# Tuning a helical minibinder against a Micromonospora PIN domain protein

The target is a PIN domain-containing protein from Micromonospora: MTAEPQPPVRLILDRSALLGYAVLRTVHVGEPVHEVIEDGVRFGVPVVAAAEALNLATGKDLALLHRLLALPSCALLPERAQDLPELTFWQRRTRRFDLAAAAVAGLTHDAAVLTGEGPGYSDGIPLIHFPG

The starting binder has 86 residues: SELRDAVIAWGKLLLYLARHSKKPFEEFLREELNKFMKELKEMGLGKISEEELEEMIEIYQNIFSEDFPEQAETIRKVIREVVKEN

Modelled complex:
């Protein structure tokens, strides 16, 4: 019996994408998530984005968000001490720690950030925009 | 330091972009480092000492070392040229 390596993270969902999935139920988030699942890879969610989205969602939306985060394809991505320089820099530029965490996660995993808040990020951060 | 944080953060952004660029590495790096220097000036970090310059070179060489090991000398050359020009 051997442990299988975990599938790579190929997409980052920031707070706006989590709410796009669970509250707005937009296909612009649902379809990329479905594709990740079908491809046998993972989507990454920064822990701070998850925490904030869980505080904003209620009722059936909150239940759906919990189900999304519990999927095997969901990788909850904690902020790491080794990323402190990057988190510090990107927080200063975005003025939002959750956007900074998503940016660092995206760069770390070579994955674009799916976001409805694209203007909040600095130029050059790899983004997939959806209408928020 | 604020400069060191900026160098690390921007360097990892450049690594991502380099993996996806079709340009020759030196051309790509020069263009992106000129953008970085503009950002540093806007942050009040445009004056870079020789000691800071050497640290910046070492940080970039380390960041690129796995994916672009053959580019260590190019990285040194381009960083020195861009910083001197700005």
């Amino acid at each position: 019996m051997t442990a299988e390596p975990q599938p790579p993270v190929r997409l980052i969902l920031d707070r706006s994408a989590l709410l796009g999935y669970a509250v707005l139920r937009t296909v612009h988030v649902g379809e990329p998530v479905h594709e990740v699942i079908e491809d046998g890879v993972r989507f990454g969610v920064p822990v701070v984005a998850a925490a904030e989205a869980l505080n904003l969602a209620t009722g059936k939306d909150l239940a759906l968000l919990h189900r999304l985060l519990a999927l095997p394809s969901c990788a909850l991505l904690p902020e790491r001490a080794q990323d402190l320089p990057e988190l510090t820099f990107w927080q200063r530029r975005t003025r939002r720690f959750d956007l900074a965490a998503a940016a660092v996660a995206g760069l770390t995993h070579d994955a674009a950030v799916l976001t409805g808040e694209g203007p909040g990020y600095s130029d050059g951060i790899p983004l997939i925009h959806f209408p928020g | 330091s604020e400069l060191r944080d900026a160098v690390i953060a921007w360097g990892k952004l450049l690594l991502y972009l380099a993996r996806h660029s079709k340009k020759p590495f030196e051309e790509f790096l020069r263009e992106e480092l000129n953008k970085f220097m503009k950002e540093l000036k806007e942050m009040g970090l445009g004056k870079i000492s020789e000691e800071e310059l050497e640290e910046m070179i070492e940080i970039y060489q380390n960041i690129f070392s796995e994916d672009f090991p053959e580019q260590a000398e190019t990285i040194r050359k381009v960083i020195r040229e861009v910083v001197k020009e700005n």

The target site has a nonpolar stretch formed by Pro85, Phe89, Trp90 and Leu107, all in helices. It also offers the charged side chains of Glu86, Arg92, Arg93 and Asp110, and a loop running from Asp123 to Pro126. The binder lays helix 1 along this surface, while Glu39 and Met43 reach it from helix 2.

All structures here are computed, and every effect on binding is estimated from those models, not measured. Each design adds mutations to the template, the best binder so far, and is compared with it.

## Design 1

Leu53Val shortens a nonpolar side chain in binder helix 3 that has no consistent contact with the target. Predicted affinity is essentially unchanged, and the starting binder remains the template. Valine makes no lasting contact either, so this conservative swap probably leaves the interface undisturbed.

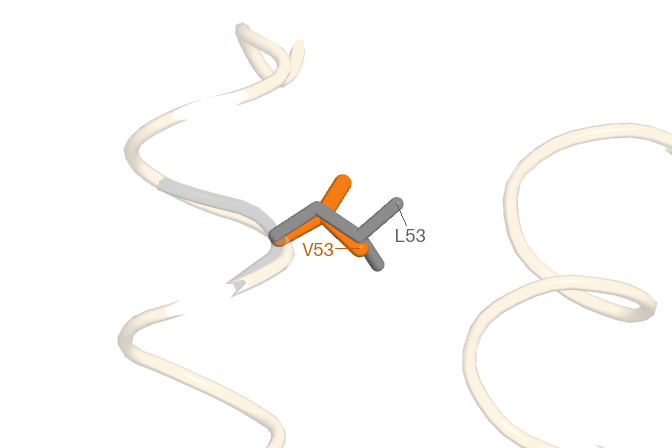
Leu53Val, with no target residue near enough to draw; close-ups show old side chains in gray, new ones in orange and target residues in blue. Dashes in these pictures mark polar contacts in a single prediction; the text goes by what most predictions agree on, which may be fewer bonds.

## Design 2

Asp5Asn removes a charge from a helix 1 residue that rests on the target's Pro85. It comes with Ile57Val and Val78Ala, which trim residues away from the interface in helices 3 and 4.

The design scores above the template and replaces it. Asn5 still rests on Pro85, and the other two positions stay clear of the target. The contacts do not explain the gain, and no single mutation can be credited.

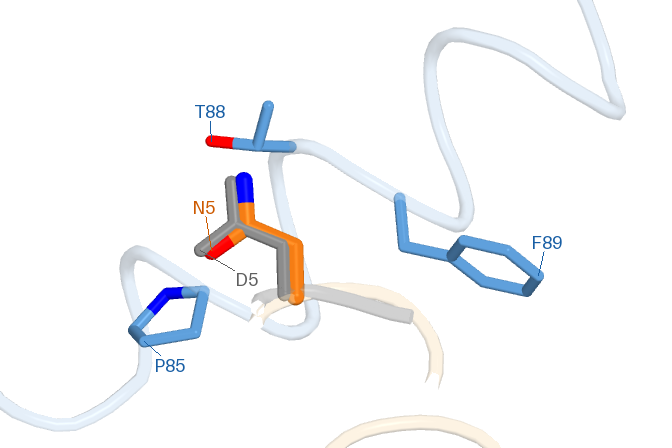
Asp5Asn beside the target's Pro85, Thr88 and Phe89.

## Design 3

Glu2Asn, Lys12Gln and Met43Lys are made together. The binder's Glu2 forms a salt bridge with the target's Arg92, Lys12 forms another with Glu86, and Met43 lies against Phe89.

Predicted affinity falls sharply, and the binder can no longer be placed reliably. Losing two charge pairs while putting a charge beside an aromatic ring is a plausible cause, though the three effects cannot be separated. The template stays.

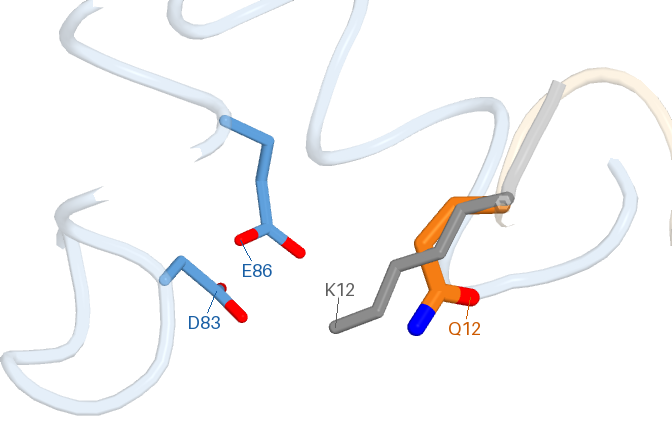
Lys12Gln near the target's Asp83 and Glu86, with the variant overlaid on the template's pose.

## Design 4

Ala6Glu puts a longer, acidic side chain where the binder's alanine meets the target's Phe89. This design scores far below the template and is dropped.

Glu6 forms a salt bridge with the target's Arg92, which the binder's Met43 now touches too. However, Glu2 loses its own bridge to that arginine, and both Ala9 and Trp10 lose the target's Trp90. The new charge pair seems merely to replace an existing one, at the expense of close nonpolar packing.

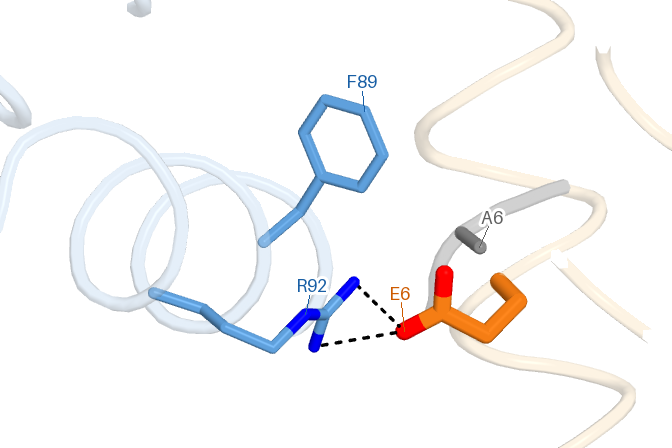
Ala6Glu with the target's Phe89 and Arg92.

## Design 5

Ala9Val adds two methyl groups to a binder residue nestled among the target's Glu86, Phe89 and Trp90. Predicted affinity drops steeply, with no dependable model of the complex, so alanine is kept.

The likely reason is lack of room. Alanine lets a helix approach a surface closely, whereas valine branches right beside the backbone and is also less comfortable in a helix.

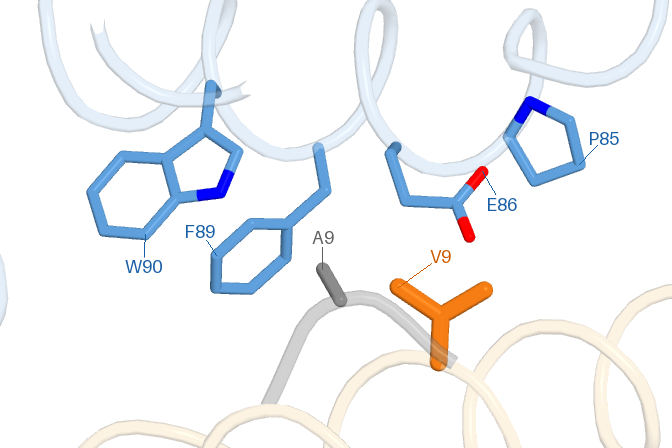
Ala9Val among the target's Pro85, Glu86, Phe89 and Trp90.

## Design 6

Asn5Asp, Ile8Ala, Ala9Met and Leu17Phe all lie in binder helix 1. On the target, Asn5 touches Pro85, Ile8 covers Pro85 and Glu86, Ala9 meets Glu86, Phe89 and Trp90, and Leu17 only grazes Gly124.

The combination scores well below the template, a large loss that leaves the binding mode uncertain, and is discarded. Crowding at position 9 would fit the valine result, but the other three mutations may contribute.

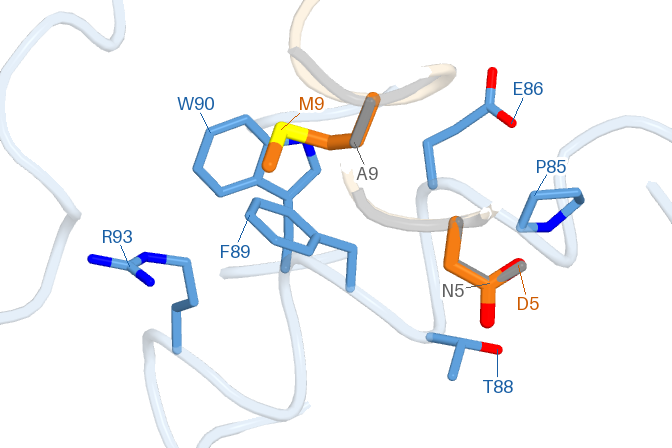
Ala9Met and Asn5Asp near the target's Pro85, Glu86, Phe89 and Trp90, with the variant superposed on the template's pose.

## Design 7

Leu17His offers a polar ring in place of the binder leucine that brushes the target's Gly124. Predicted affinity rises, and this becomes the template.

His17 hydrogen-bonds to the backbone of Gly124. The binder's Leu13 also picks up the target's Ile125, although Trp10 loses Phe89 and Trp90. Glycine has no side chain to pack against, but its backbone is accessible, so a hydrogen-bonding partner probably suits this loop better than leucine does.

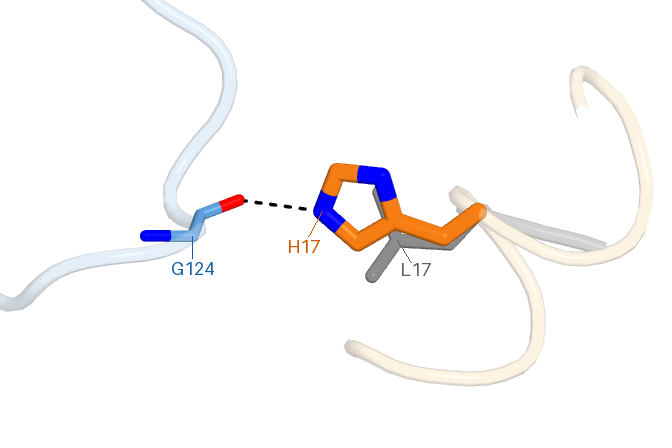
Leu17His next to the target's Gly124.

## Design 8

Glu42Lys reverses a charge in binder helix 2, at a residue with no regular target contact. Predicted affinity falls a long way, and no convincing bound arrangement emerges. Glu42 is retained.

The contacts give no explanation. One possibility is that added positive charge is unwelcome on the helix that approaches the target's Arg93.

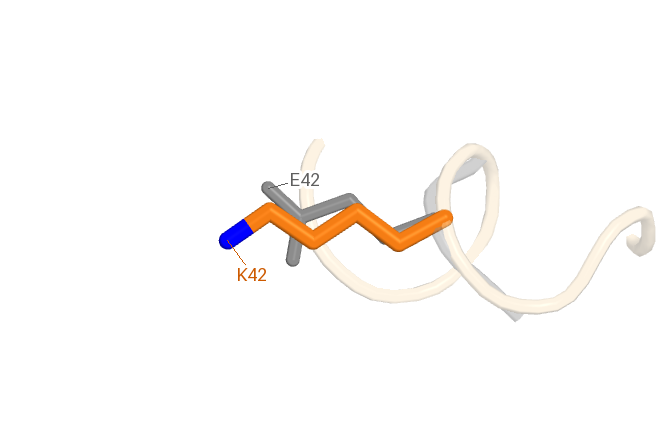
Glu42Lys, with the variant placed on the template's pose and no target residue close enough to show.

## Design 9

Leu14Ala in helix 1, Phe28Leu and Glu32Gln in helix 2, and Tyr60Trp in helix 3 alter four binder residues, none in steady contact with the target. The result scores above the template, and all four are carried forward.

The new side chains also stay off the target, but contacts appear elsewhere. The binder's Trp10 regains the target's Phe89, His20 settles against Asp110, and Met43 reaches Arg92. Repacking within the binder may present its helices more favorably, though which mutation matters is unknown.

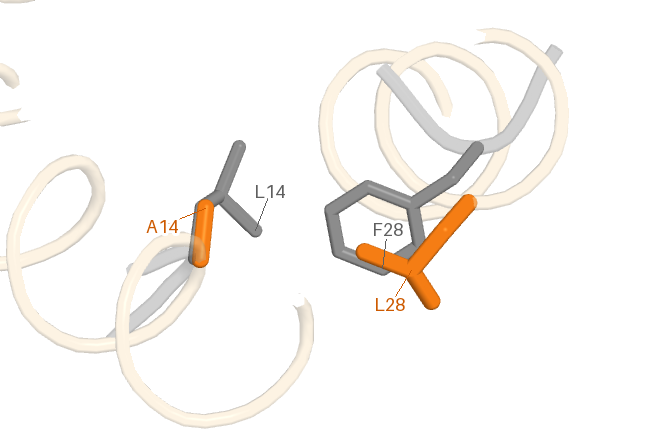
Leu14Ala and Phe28Leu, with no target residue within drawing range.

## Design 10

Asn5Asp, this time alone, restores the starting residue where the binder touches the target's Pro85. It scores about level with the template, so Asn5 stays.

Aspartate keeps the same contact, suggesting that charge matters little here. It also hints that the gain in design 2 owed something to the other two mutations, although the template has changed since then.

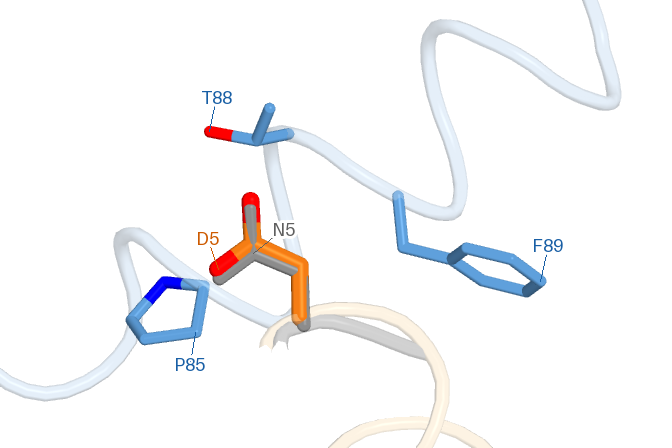
Asn5Asp alongside the target's Pro85, Thr88 and Phe89.

## Design 11

Arg19Ile replaces the binder arginine that forms a salt bridge with the target's Asp110. Predicted affinity falls, and the template is unchanged.

Ile19 finds no stable contact with the target. Being short and uncharged, it offers nothing to the aspartate, so the lost bridge is the likely cost.

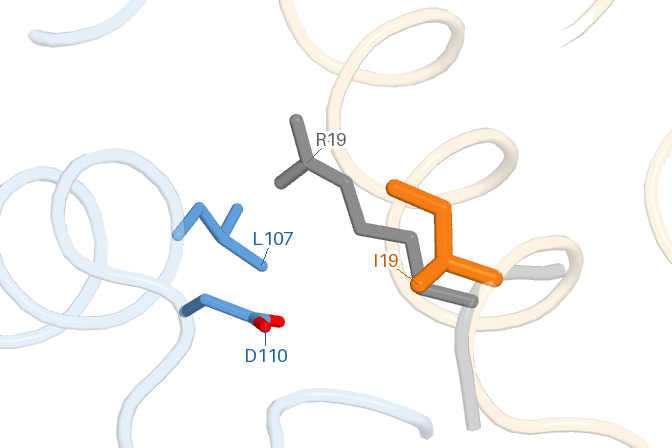
Arg19Ile with the target's Leu107 and Asp110.

## Design 12

Glu2Pro, Ala6Ser, Ile8Val and Glu42Gly are combined. In the template, Glu2 pairs with the target's Arg92, Ala6 sits on Phe89, Ile8 spans Pro85 and Glu86, and Glu42 just reaches Arg93.

This design scores below the template and is set aside. Pro2 hardly touches Arg92, Val8 keeps only Pro85, and Gly42 has no lasting contact, while Ser6 still meets Phe89. Several small losses may add up, and glycine could also loosen helix 2.

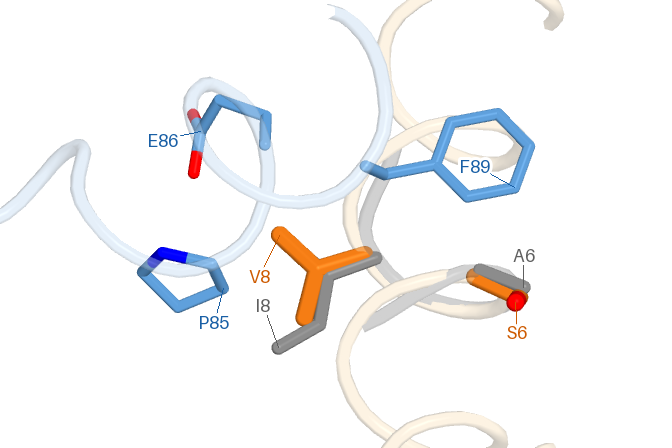
Ile8Val and Ala6Ser against the target's Pro85, Glu86 and Phe89.

## Design 13

Tyr16Met exchanges a ring for a flexible chain where the binder lies against the target's Leu107, Asp110 and Pro126. The model predicts a fall in affinity, so tyrosine stays.

Met16 keeps all three neighbors and even adds the target's Ala111. Touching more residues need not mean fitting better: tyrosine's broad, rigid ring probably covers this patch more effectively.

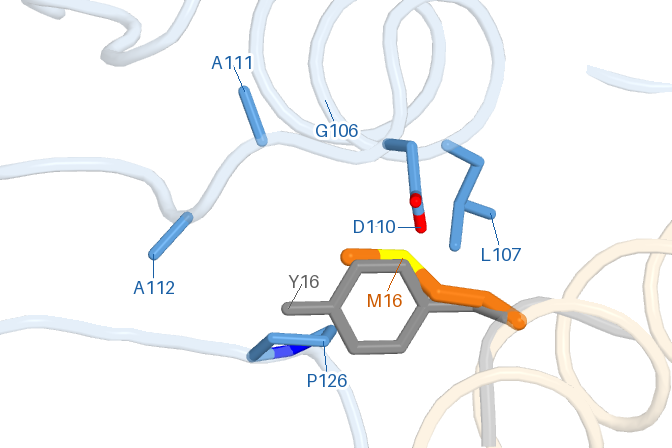
Tyr16Met amid the target's Leu107, Asp110, Ala111 and Pro126.

## Design 14

Ala6Lys, Ala9Gln and Leu13Tyr enlarge three residues along one face of binder helix 1. Ala6 contacts the target's Phe89, Ala9 contacts Phe89 and Trp90, and Leu13 lies among Trp90, Leu107, Gly124 and Ile125.

The design scores far below the template and is not kept. The binder is modelled on a different part of the target, with Tyr13 against Leu19, Leu24 and Gly132, and Lys6 and Gln9 making only glancing contacts around Leu24. The enlarged face presumably no longer fits the original site.

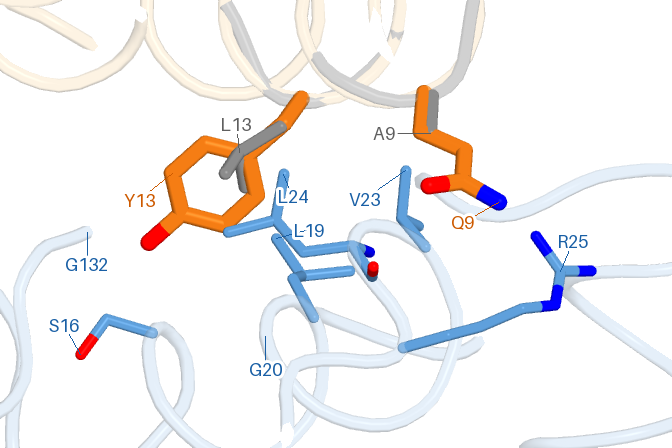
Leu13Tyr and Ala9Gln near the target's Leu19, Val23, Leu24, Arg25 and Gly132, with the old binder overlaid on the new pose.

## Design 15

Ile8Asn, Trp10Leu, Leu13Phe and Arg19Asn again change binder helix 1. Ile8 covers the target's Pro85 and Glu86, Trp10 touches Phe89, Leu13 contacts Trp90, Leu107, Gly124 and Ile125, and Arg19 pairs with Asp110.

Predicted affinity falls heavily, and the template stands. Asn8 loses Glu86, Phe13 loses Leu107, and Asn19 loses the salt bridge. The binder's Glu2, His20 and Glu39 also pack less against their partners. New contacts, including Leu10 with the target's Trp90 and Asn5 with its Thr88, apparently cannot offset such widespread losses.

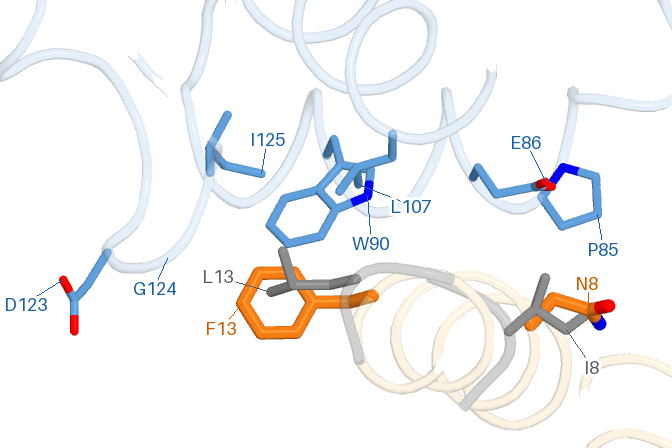
Leu13Phe and Ile8Asn with the target's Pro85, Glu86, Trp90, Leu107, Gly124 and Ile125.

## Design 16

Ala9Phe, Tyr16Lys, Arg19Met and Glu39Leu are introduced together. The binder's Ala9 sits against the target's Phe89 and Trp90, and Tyr16 against Leu107, Asp110 and Pro126. Arg19 and Glu39 form salt bridges with Asp110 and Arg93, respectively.

The variant scores far below the template, yields no trustworthy placement and is dropped. Bulk at position 9, the missing ring at 16 and the removal of two charge pairs could each contribute.

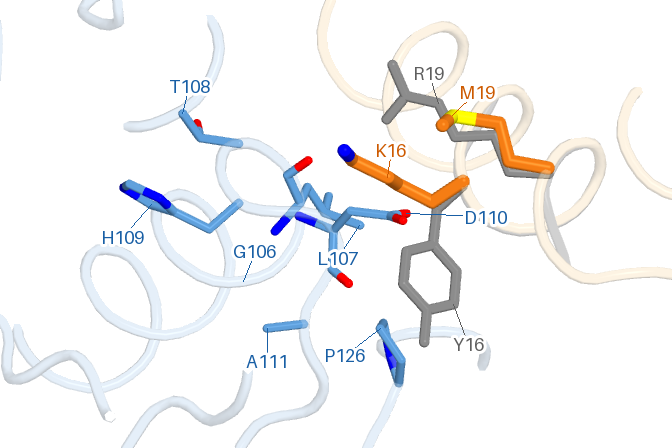
Tyr16Lys and Arg19Met near the target's Leu107, Asp110 and Pro126, with the variant laid over the template's pose.

## The best design

Design 9 is the best overall, scoring far above the starting binder with a confidently predicted interface. It carries Asp5Asn, Leu14Ala, Leu17His, Phe28Leu, Glu32Gln, Ile57Val, Tyr60Trp and Val78Ala.

Its sequence is: SELRNAVIAWGKLALYHARHSKKPFEELLREQLNKFMKELKEMGLGKISEEELEEMVEIWQNIFSEDFPEQAETIRKAIREVVKEN

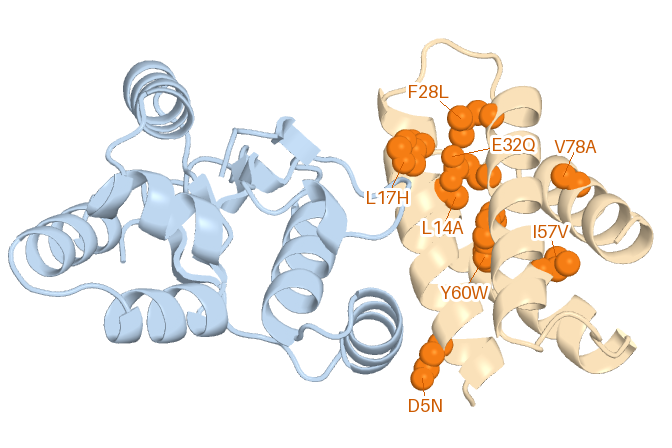
The final complex, with the target pale blue, the binder pale orange and side chains that differ from the start as orange spheres.

## What this target wants from a binder

The predictions favor a helix that lies close to the target's Phe89 and Trp90, with alanine at binder positions 6 and 9. Larger nonpolar residues fill in around them: Ile8 on the target's Pro85 and Glu86, Leu13 between Trp90, Leu107 and Ile125, and Trp10 and Met43 on Phe89. Position 16 does better with tyrosine than methionine against Leu107 and Pro126, while position 5 accepts asparagine or aspartate.

Around this core, the models favor matched polar partners. The binder's His17 bonds to the target's Gly124 backbone, and Arg19 and His20 engage Asp110. Binder residues Glu2, Lys12 and Glu39 pair with Arg92, Glu86 and Arg93, respectively, although these three were mutated only in combinations.

The predictions argue against enlarging positions 6 and 9, giving up the Arg19 salt bridge, or placing lysine at 42. Mutations away from the interface remain worth exploring, since they can raise predicted affinity without touching the target themselves.